# Editing a helical minibinder against an ArsR family regulator

The target is an ArsR family transcriptional regulator from the Rhizobium/Agrobacterium group, possibly just one domain of it.

Target sequence: MKSYTTHWSFDRLEASRVLGVLANPHRLLVLGLLIDEEWDVGRLAKKLKLSQSALSQHLRILRDAHLVSTRRDGQMVYYSSTSPEILHILELLNDDFMPVEERKAVAG

Starting binder: SLEERLAELEREVGEATKKFIVLLLMLIQMKASGESSPEEIERAQRKLERAARYLRYLLREWVKVEEEMQ

Predicted complex (target, then binder):
């Protein structure tokens, strides 16, 4: 079992900037997908039902905040996230923090 | 309208995210400093847990409305 609470590297100025970056539902969902696997922009845009230009603006914001990384393969650019802070945040939003109604899984 | 509901949910997600992250950073600082009592840390943990539950709820509502607009 790993502790997810022990290694925050953000100083206060970075934390304020990261807060603004994370305070958007599209960017939170993008990060949730990018933690799991690499995605190209076209595939991500289809998944989120965004135009590629709108998604690219979100990805630029995330990249400038150092919350995502890119890898090029020919003409394709793939995004992923390896940020330990993002993983920690997403784990805290997991089942232990779900509304009680959500944790009582619907019994069929 | 669904567009008005979506815009309001986006605003609410933004505010809830700010609250959640602020509470998380405060709890991390409290634990790192060692200057907070166990009671203060427990209170901060409960606030964080409530904020996380609310943010998760709002995100799920936001997804439902986005899907309805499709």
């Amino acid at each position: 079992m790993k502790s997810y609470t022990t290694h925050w590297s953000f100083d206060r100025l970075e934390a304020s900037r990261v807060l603004g970056v994370l305070a958007n539902p599209h960017r939170l969902l993008v990060l949730g997908l990018l933690i799991d696997e690499e995605w190209d922009v076209g595939r991500l845009a289809k998944k989120l039902k965004l135009s590629q230009s709108a998604l690219s603006q979100h990805l630029r914001i995330l990249r400038d905040a150092h919350l995502v990384s890119t890898r090029r393969d020919g003409q394709m650019v793939y995004y992923s996230s390896t940020s330990p802070e993002i993983l920690h945040i997403l784990e805290l939003l997991n089942d232990d923090f779900m509304p009680v109604e959500e944790r009582k899984a619907v019994a069929g | 309208s669904l567009e008005e509901r979506l815009a309001e949910l986006e605003r609410e997600v933004g505010e809830a995210t700010k609250k959640f992250i602020v509470l998380l950073l405060m709890l991390i600082q409290m634990k790192a400093s060692g200057e907070s009592s166990p009671e203060e840390i427990e209170r901060a943990q409960r606030k964080l847990e409530r904020a996380a539950r609310y943010l998760r709820y709002l995100l799920r509502e936001w997804v439902k409305v986005e899907e309805e607009m499709q």

The 70-residue binder lays two helices across a largely hydrophobic surface. Its first helix runs from the target's Pro25, past Ala23, Leu22 and Leu19, to Trp8, also touching Ile89, Leu92 and Leu93. The second reaches from the target's Phe97 and Pro99 to His26 and Leu29.

All structures and binding outcomes here are computational estimates, and none has been measured. Each variant is built on the best design so far, the incumbent, and compared with it. Edits always refer to binder residues.

## What does Thr17Gly + Glu49Trp do?

The pair is predicted to destabilize the complex. Originally, Thr17 rests on the target's Leu22 and Ala23, and Glu49 on its Phe97. The variant cannot be placed reliably, so its contacts are unknown. Glycine may weaken the first helix, or tryptophan may crowd the second.

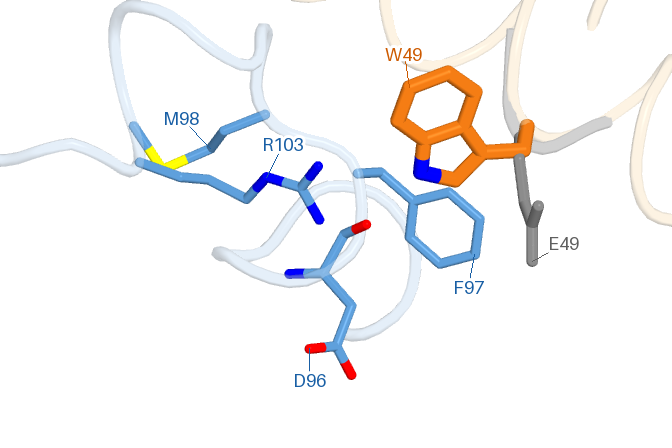
Glu49Trp overlaid on the starting pose near target Asp96 and Phe97, with the old side chain gray, the new one orange and target residues blue. Dashes in these pictures mark polar contacts in a single prediction; the discussion ignores those that don't recur across predictions.

## How does Val13Ala + Lys18Phe fare?

Predicted affinity decreases. In the incumbent, Val13 covers target Pro25, while Lys18 lies along target Leu19 and Ala23. No dependable pose emerges, and either the smaller alanine or the rigid ring could be responsible.

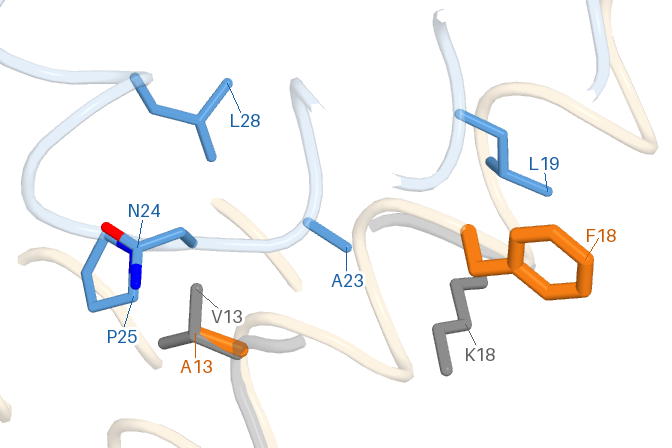
Val13Ala and Lys18Phe overlaid on the starting pose near target Leu19, Ala23 and Pro25.

## What about Arg53Asn + Val63Ala?

This variant is predicted to bind worse. Both edits shorten second-helix residues: Arg53 leans on target Pro99, and Val63 grazes target Leu29. Lost packing is plausible, but the new arrangement is too uncertain to tell.

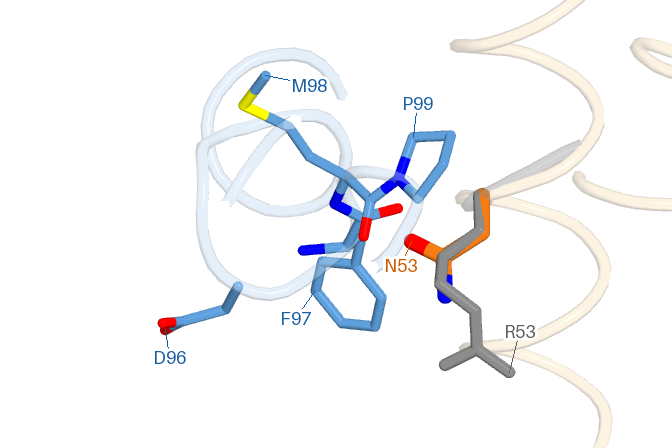
Arg53Asn overlaid on the starting pose beside target Phe97, Met98 and Pro99.

## What happens with Arg53Lys?

It is predicted to be tolerated, with no real gain, so the incumbent stays. Lysine keeps the positive charge but gives up the contact with target Pro99, which therefore seems dispensable.

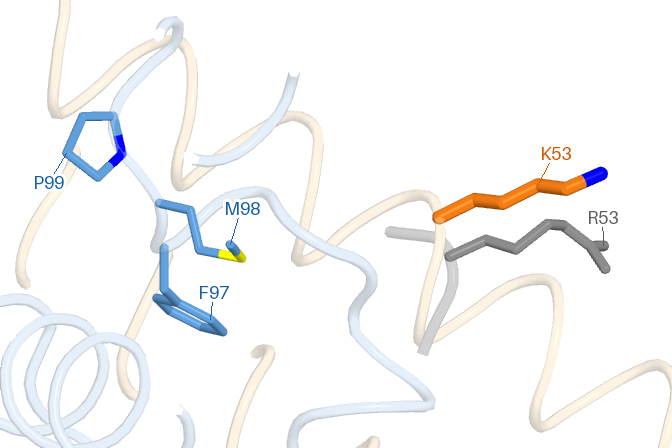
Arg53Lys near target Phe97, Met98 and Pro99.

## Where does Val13Leu + Arg60Tyr lead?

These edits are expected to reduce affinity, and no clear pose results. Leucine adds bulk where Val13 meets target Pro25, and tyrosine replaces an arginine that only brushes target Met98. Both substitutions tried at position 13 have partners, so valine's importance remains open.

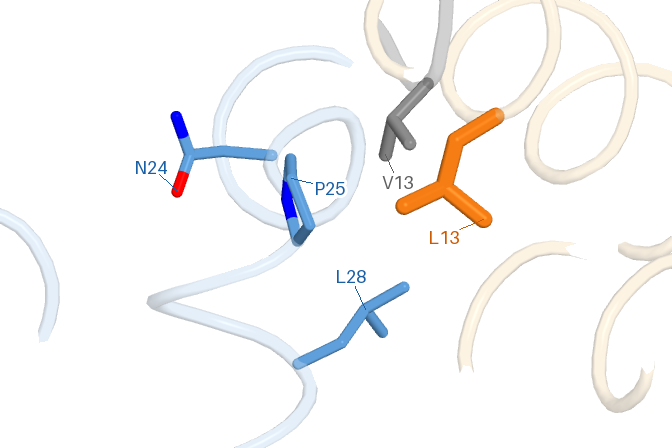
Val13Leu next to target Asn24, Pro25 and Leu28.

## What does Arg56Ile change?

On its own, it is predicted to be damaging. Arg56 only skims target Leu93 and Met98, and the variant's placement is uncertain, so contacts explain little. A long, charged side chain may suit this edge better than a short, branched one.

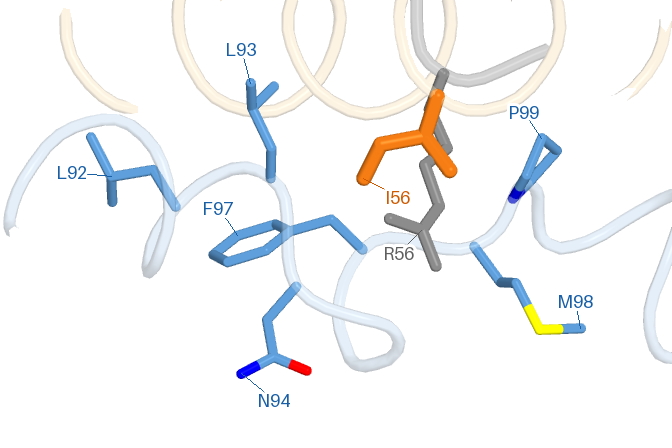
Arg56Ile near target Leu93, Phe97 and Met98.

## How does Leu59Phe + Arg60Glu compare?

Predicted affinity falls. Leu59 nestles against target Pro25 and Leu28, where a ring might not fit, while the second edit reverses a charge near target Met98. Without a trustworthy pose, both remain suspects.

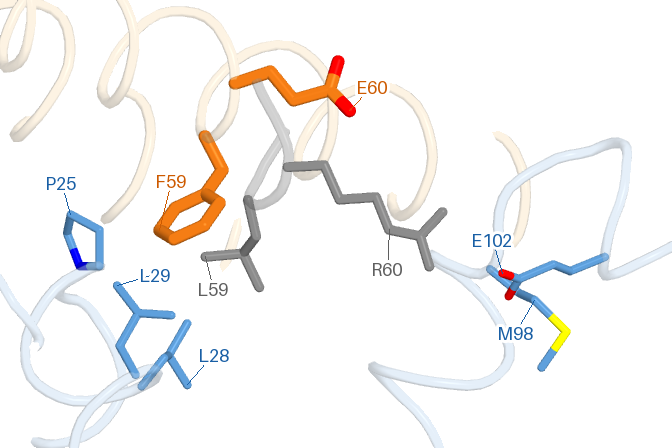
Leu59Phe and Arg60Glu with target Pro25, Leu28, Met98 and Glu102.

## What comes of Ala52Val?

This single edit is predicted to destabilize the complex. Ala52 sits against target Phe97, and the valine variant finds no convincing pose. Its extra methyl groups may lack room, and valine also favors helices less than alanine does.

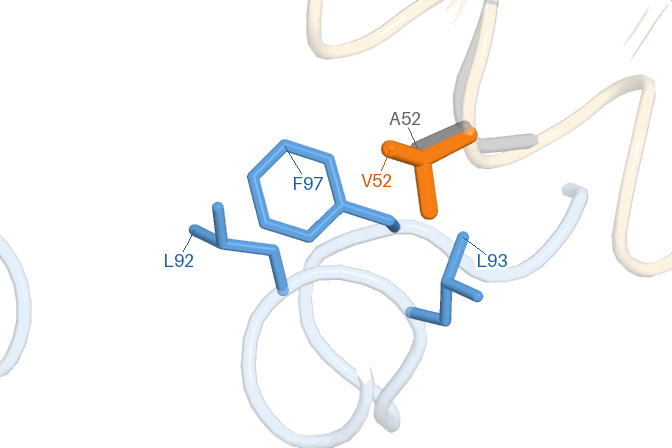
Ala52Val overlaid on the starting pose near target Leu92, Leu93 and Phe97.

## And Arg56Tyr + Arg60Glu?

The combination is predicted to bind worse, with its position unresolved. Two arginines bordering target Met98 disappear. The target's acidic Glu102 is nearby, so losing positive charge might matter, though neither edit is isolated.

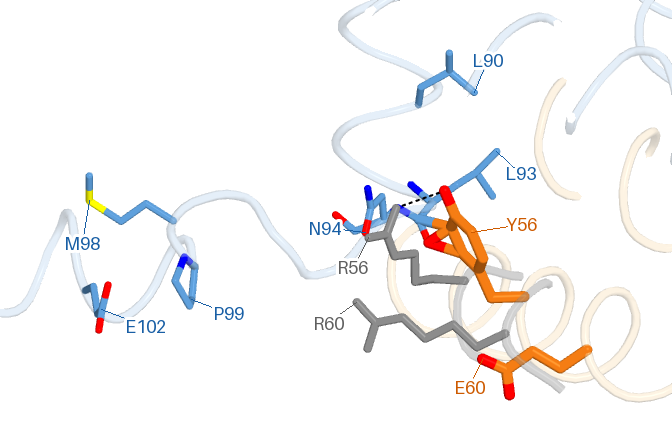
Arg56Tyr and Arg60Glu near target Leu93, Met98 and Glu102.

## What is the effect of Trp62Phe?

It is predicted to stabilize the complex, and this variant becomes the incumbent. Tryptophan spans target Pro25, His26 and Leu29. Phenylalanine keeps the first two, while the binder's Val63 now settles against Leu29. The smaller ring may let the helix seat more closely.

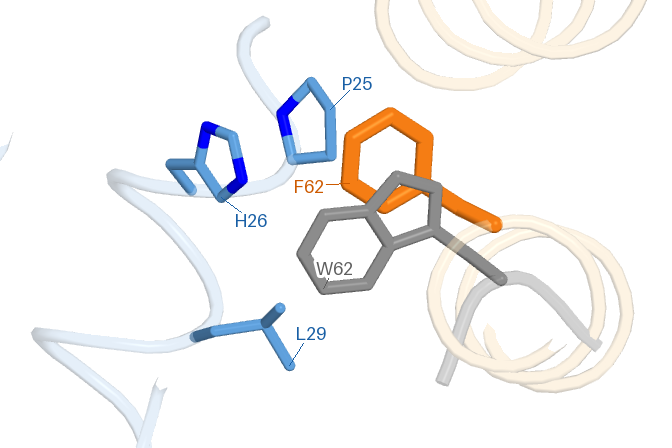
Trp62Phe against target Pro25, His26 and Leu29.

## How does Glu49His + Leu55Val turn out?

Predicted affinity increases greatly, and both edits carry forward. In the incumbent, Glu49 has no persistent partner, whereas His49 meets target Asp96. Val55 keeps leucine's contact with target Leu93 but releases target Leu28, and the binder's Arg56 gains target Phe97. Removing a negative charge near an aspartate could help, as could trimming bulk, but the credit belongs to the pair.

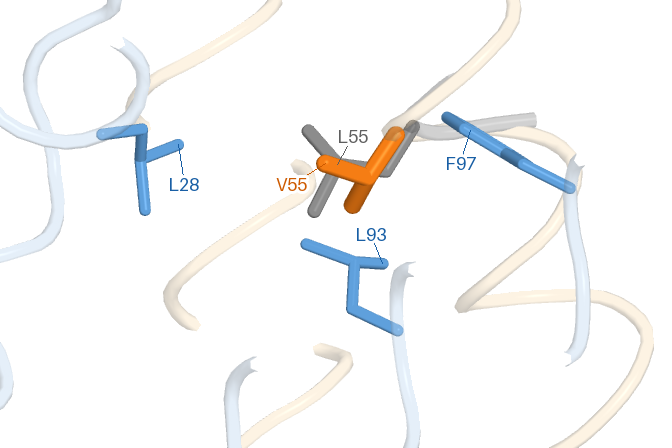
Leu55Val with target Leu28, Leu93 and Phe97.

## What does Leu6Glu + Gln29Ser do?

Predicted affinity is essentially unchanged, so neither edit is kept. Neither first-helix position engages the target consistently, before or after. The binder's Arg56 loses target Phe97 without apparent cost, suggesting that this contact matters little.

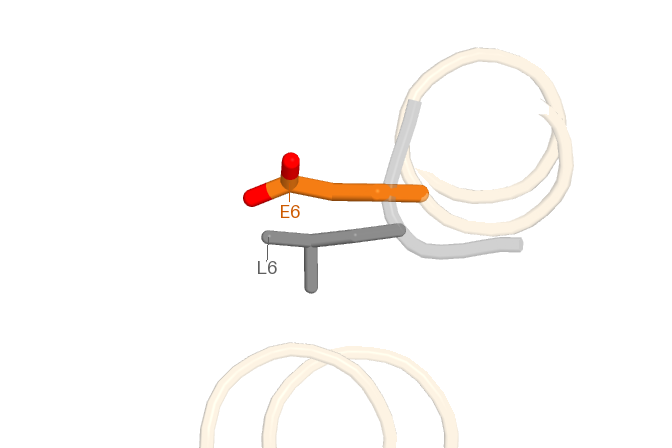
Leu6Glu, with no target residue close enough to draw.

## What follows from Gly14Phe + Phe20Asn?

The pair is predicted to be severely damaging, leaving no credible pose. Gly14 lies just within reach of target Ala23, where a ring could collide. Phe20 presses on target Leu93, a greasy partner poorly suited to asparagine. Either could explain the drop.

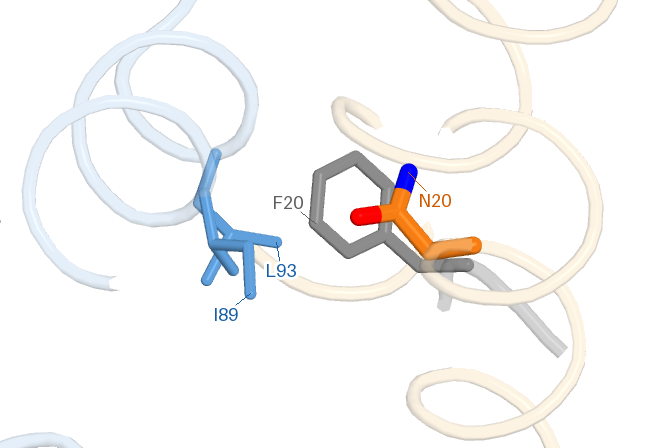
Phe20Asn beside target Ile89 and Leu93.

## How does Ile21Leu + Glu66Met perform?

It is expected to enhance affinity, and it takes over as the incumbent. Leu21 keeps isoleucine's contacts with target Leu19 and Leu22 and adds Ile89. Met66 trades glutamate's hydrogen bond to target His26 for packing against that ring, while the binder's Phe62 gains target Leu29. Broader nonpolar contact may outweigh the lost bond.

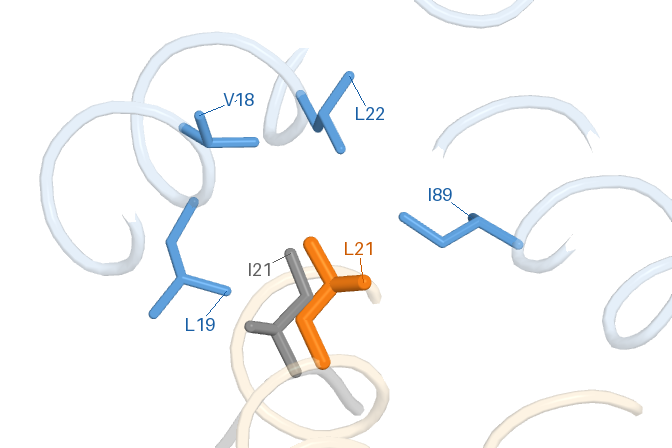
Ile21Leu among target Leu19, Leu22 and Ile89.

## What happens with Phe20Arg?

This variant is predicted to bind far worse. The incumbent's Phe20 lies on target Leu92 and Leu93, and with arginine the binder cannot be confidently positioned. As the only edit, it suggests that this leucine patch needs a hydrophobic partner, consistent with the earlier asparagine variant.

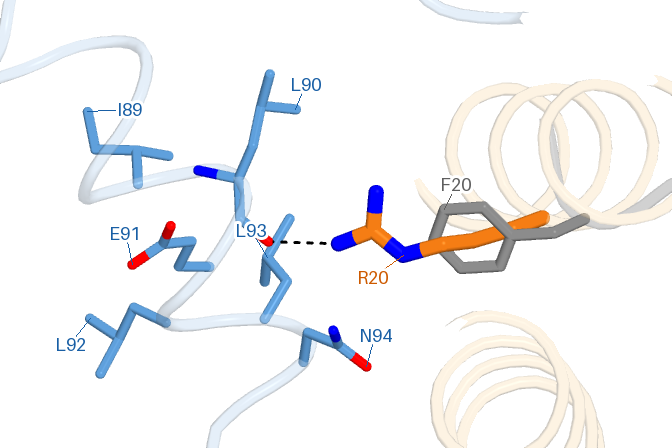
Phe20Arg near target Ile89, Leu92 and Leu93.

## What about Gln29Ser alone?

It is predicted to make no real difference, and the incumbent stands. Gln29 makes glancing contact with target His7 and Trp8, which serine loses. This fringe apparently contributes little.

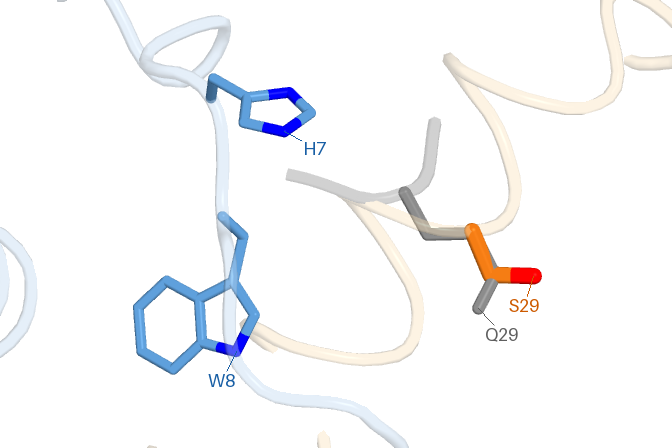
Gln29Ser near target His7 and Trp8.

## What does Leu21Ile do?

Restoring isoleucine is expected to reduce affinity, so leucine stays. Target Leu19 and Leu22 remain in contact, but Ile89 drops out. With the binder's Met66 unchanged, this isolates a benefit from leucine. Branching farther from the backbone may fill the site better here, although isoleucine does reach Ile89 in the starting design.

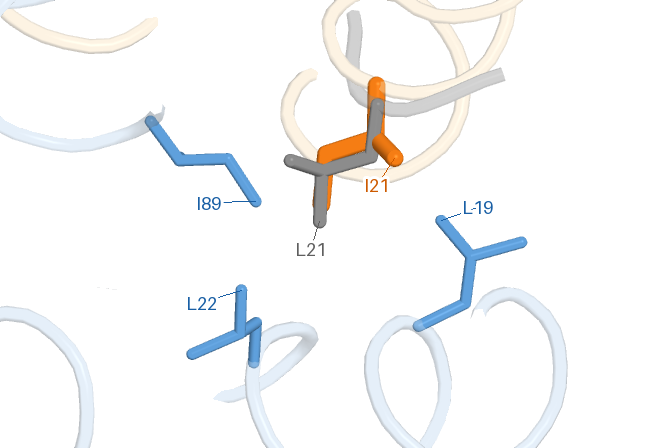
Leu21Ile with target Leu19, Leu22 and Ile89.

## The resulting design

The best design carries Ile21Leu + Glu49His + Leu55Val + Trp62Phe + Glu66Met. It is predicted to bind far better than the start, with a confidently modelled interface.

Final binder: SLEERLAELEREVGEATKKFLVLLLMLIQMKASGESSPEEIERAQRKLHRAARYVRYLLREFVKVMEEMQ

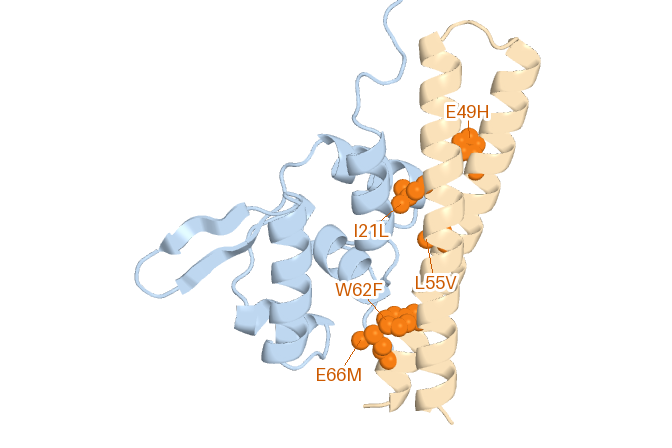
The whole final complex, with the target pale blue, the binder pale orange and side chains that differ from the start as orange spheres.

## What this target wants

The predictions favor well-fitted hydrophobic side chains on both binder helices. On the first, Phe20 covers target Leu92 and Leu93, and Leu21 fits among target Leu19, Leu22 and Ile89. On the second, Phe62 is preferred to tryptophan against target Pro25, His26 and Leu29, and small Ala52, which ends up on target Leu93, is preferred to valine.

The binder's Val13 and Leu59 also pack on target Pro25, but neither is tested alone. His49 and Val55 are favored as a pair, though His49's contact with target Asp96 does not persist in the final model. Met66, against target His26, is supported only alongside Leu21. Binder positions 6, 29 and 53 accept some variation.

The predictions argue against charge at binder position 20, and probably a small polar residue there too. They also disfavor isoleucine in place of Arg56 and, more tentatively, new aromatic rings at positions 14, 18 or 59. The shape of a side chain appears to matter more than sheer hydrophobic bulk.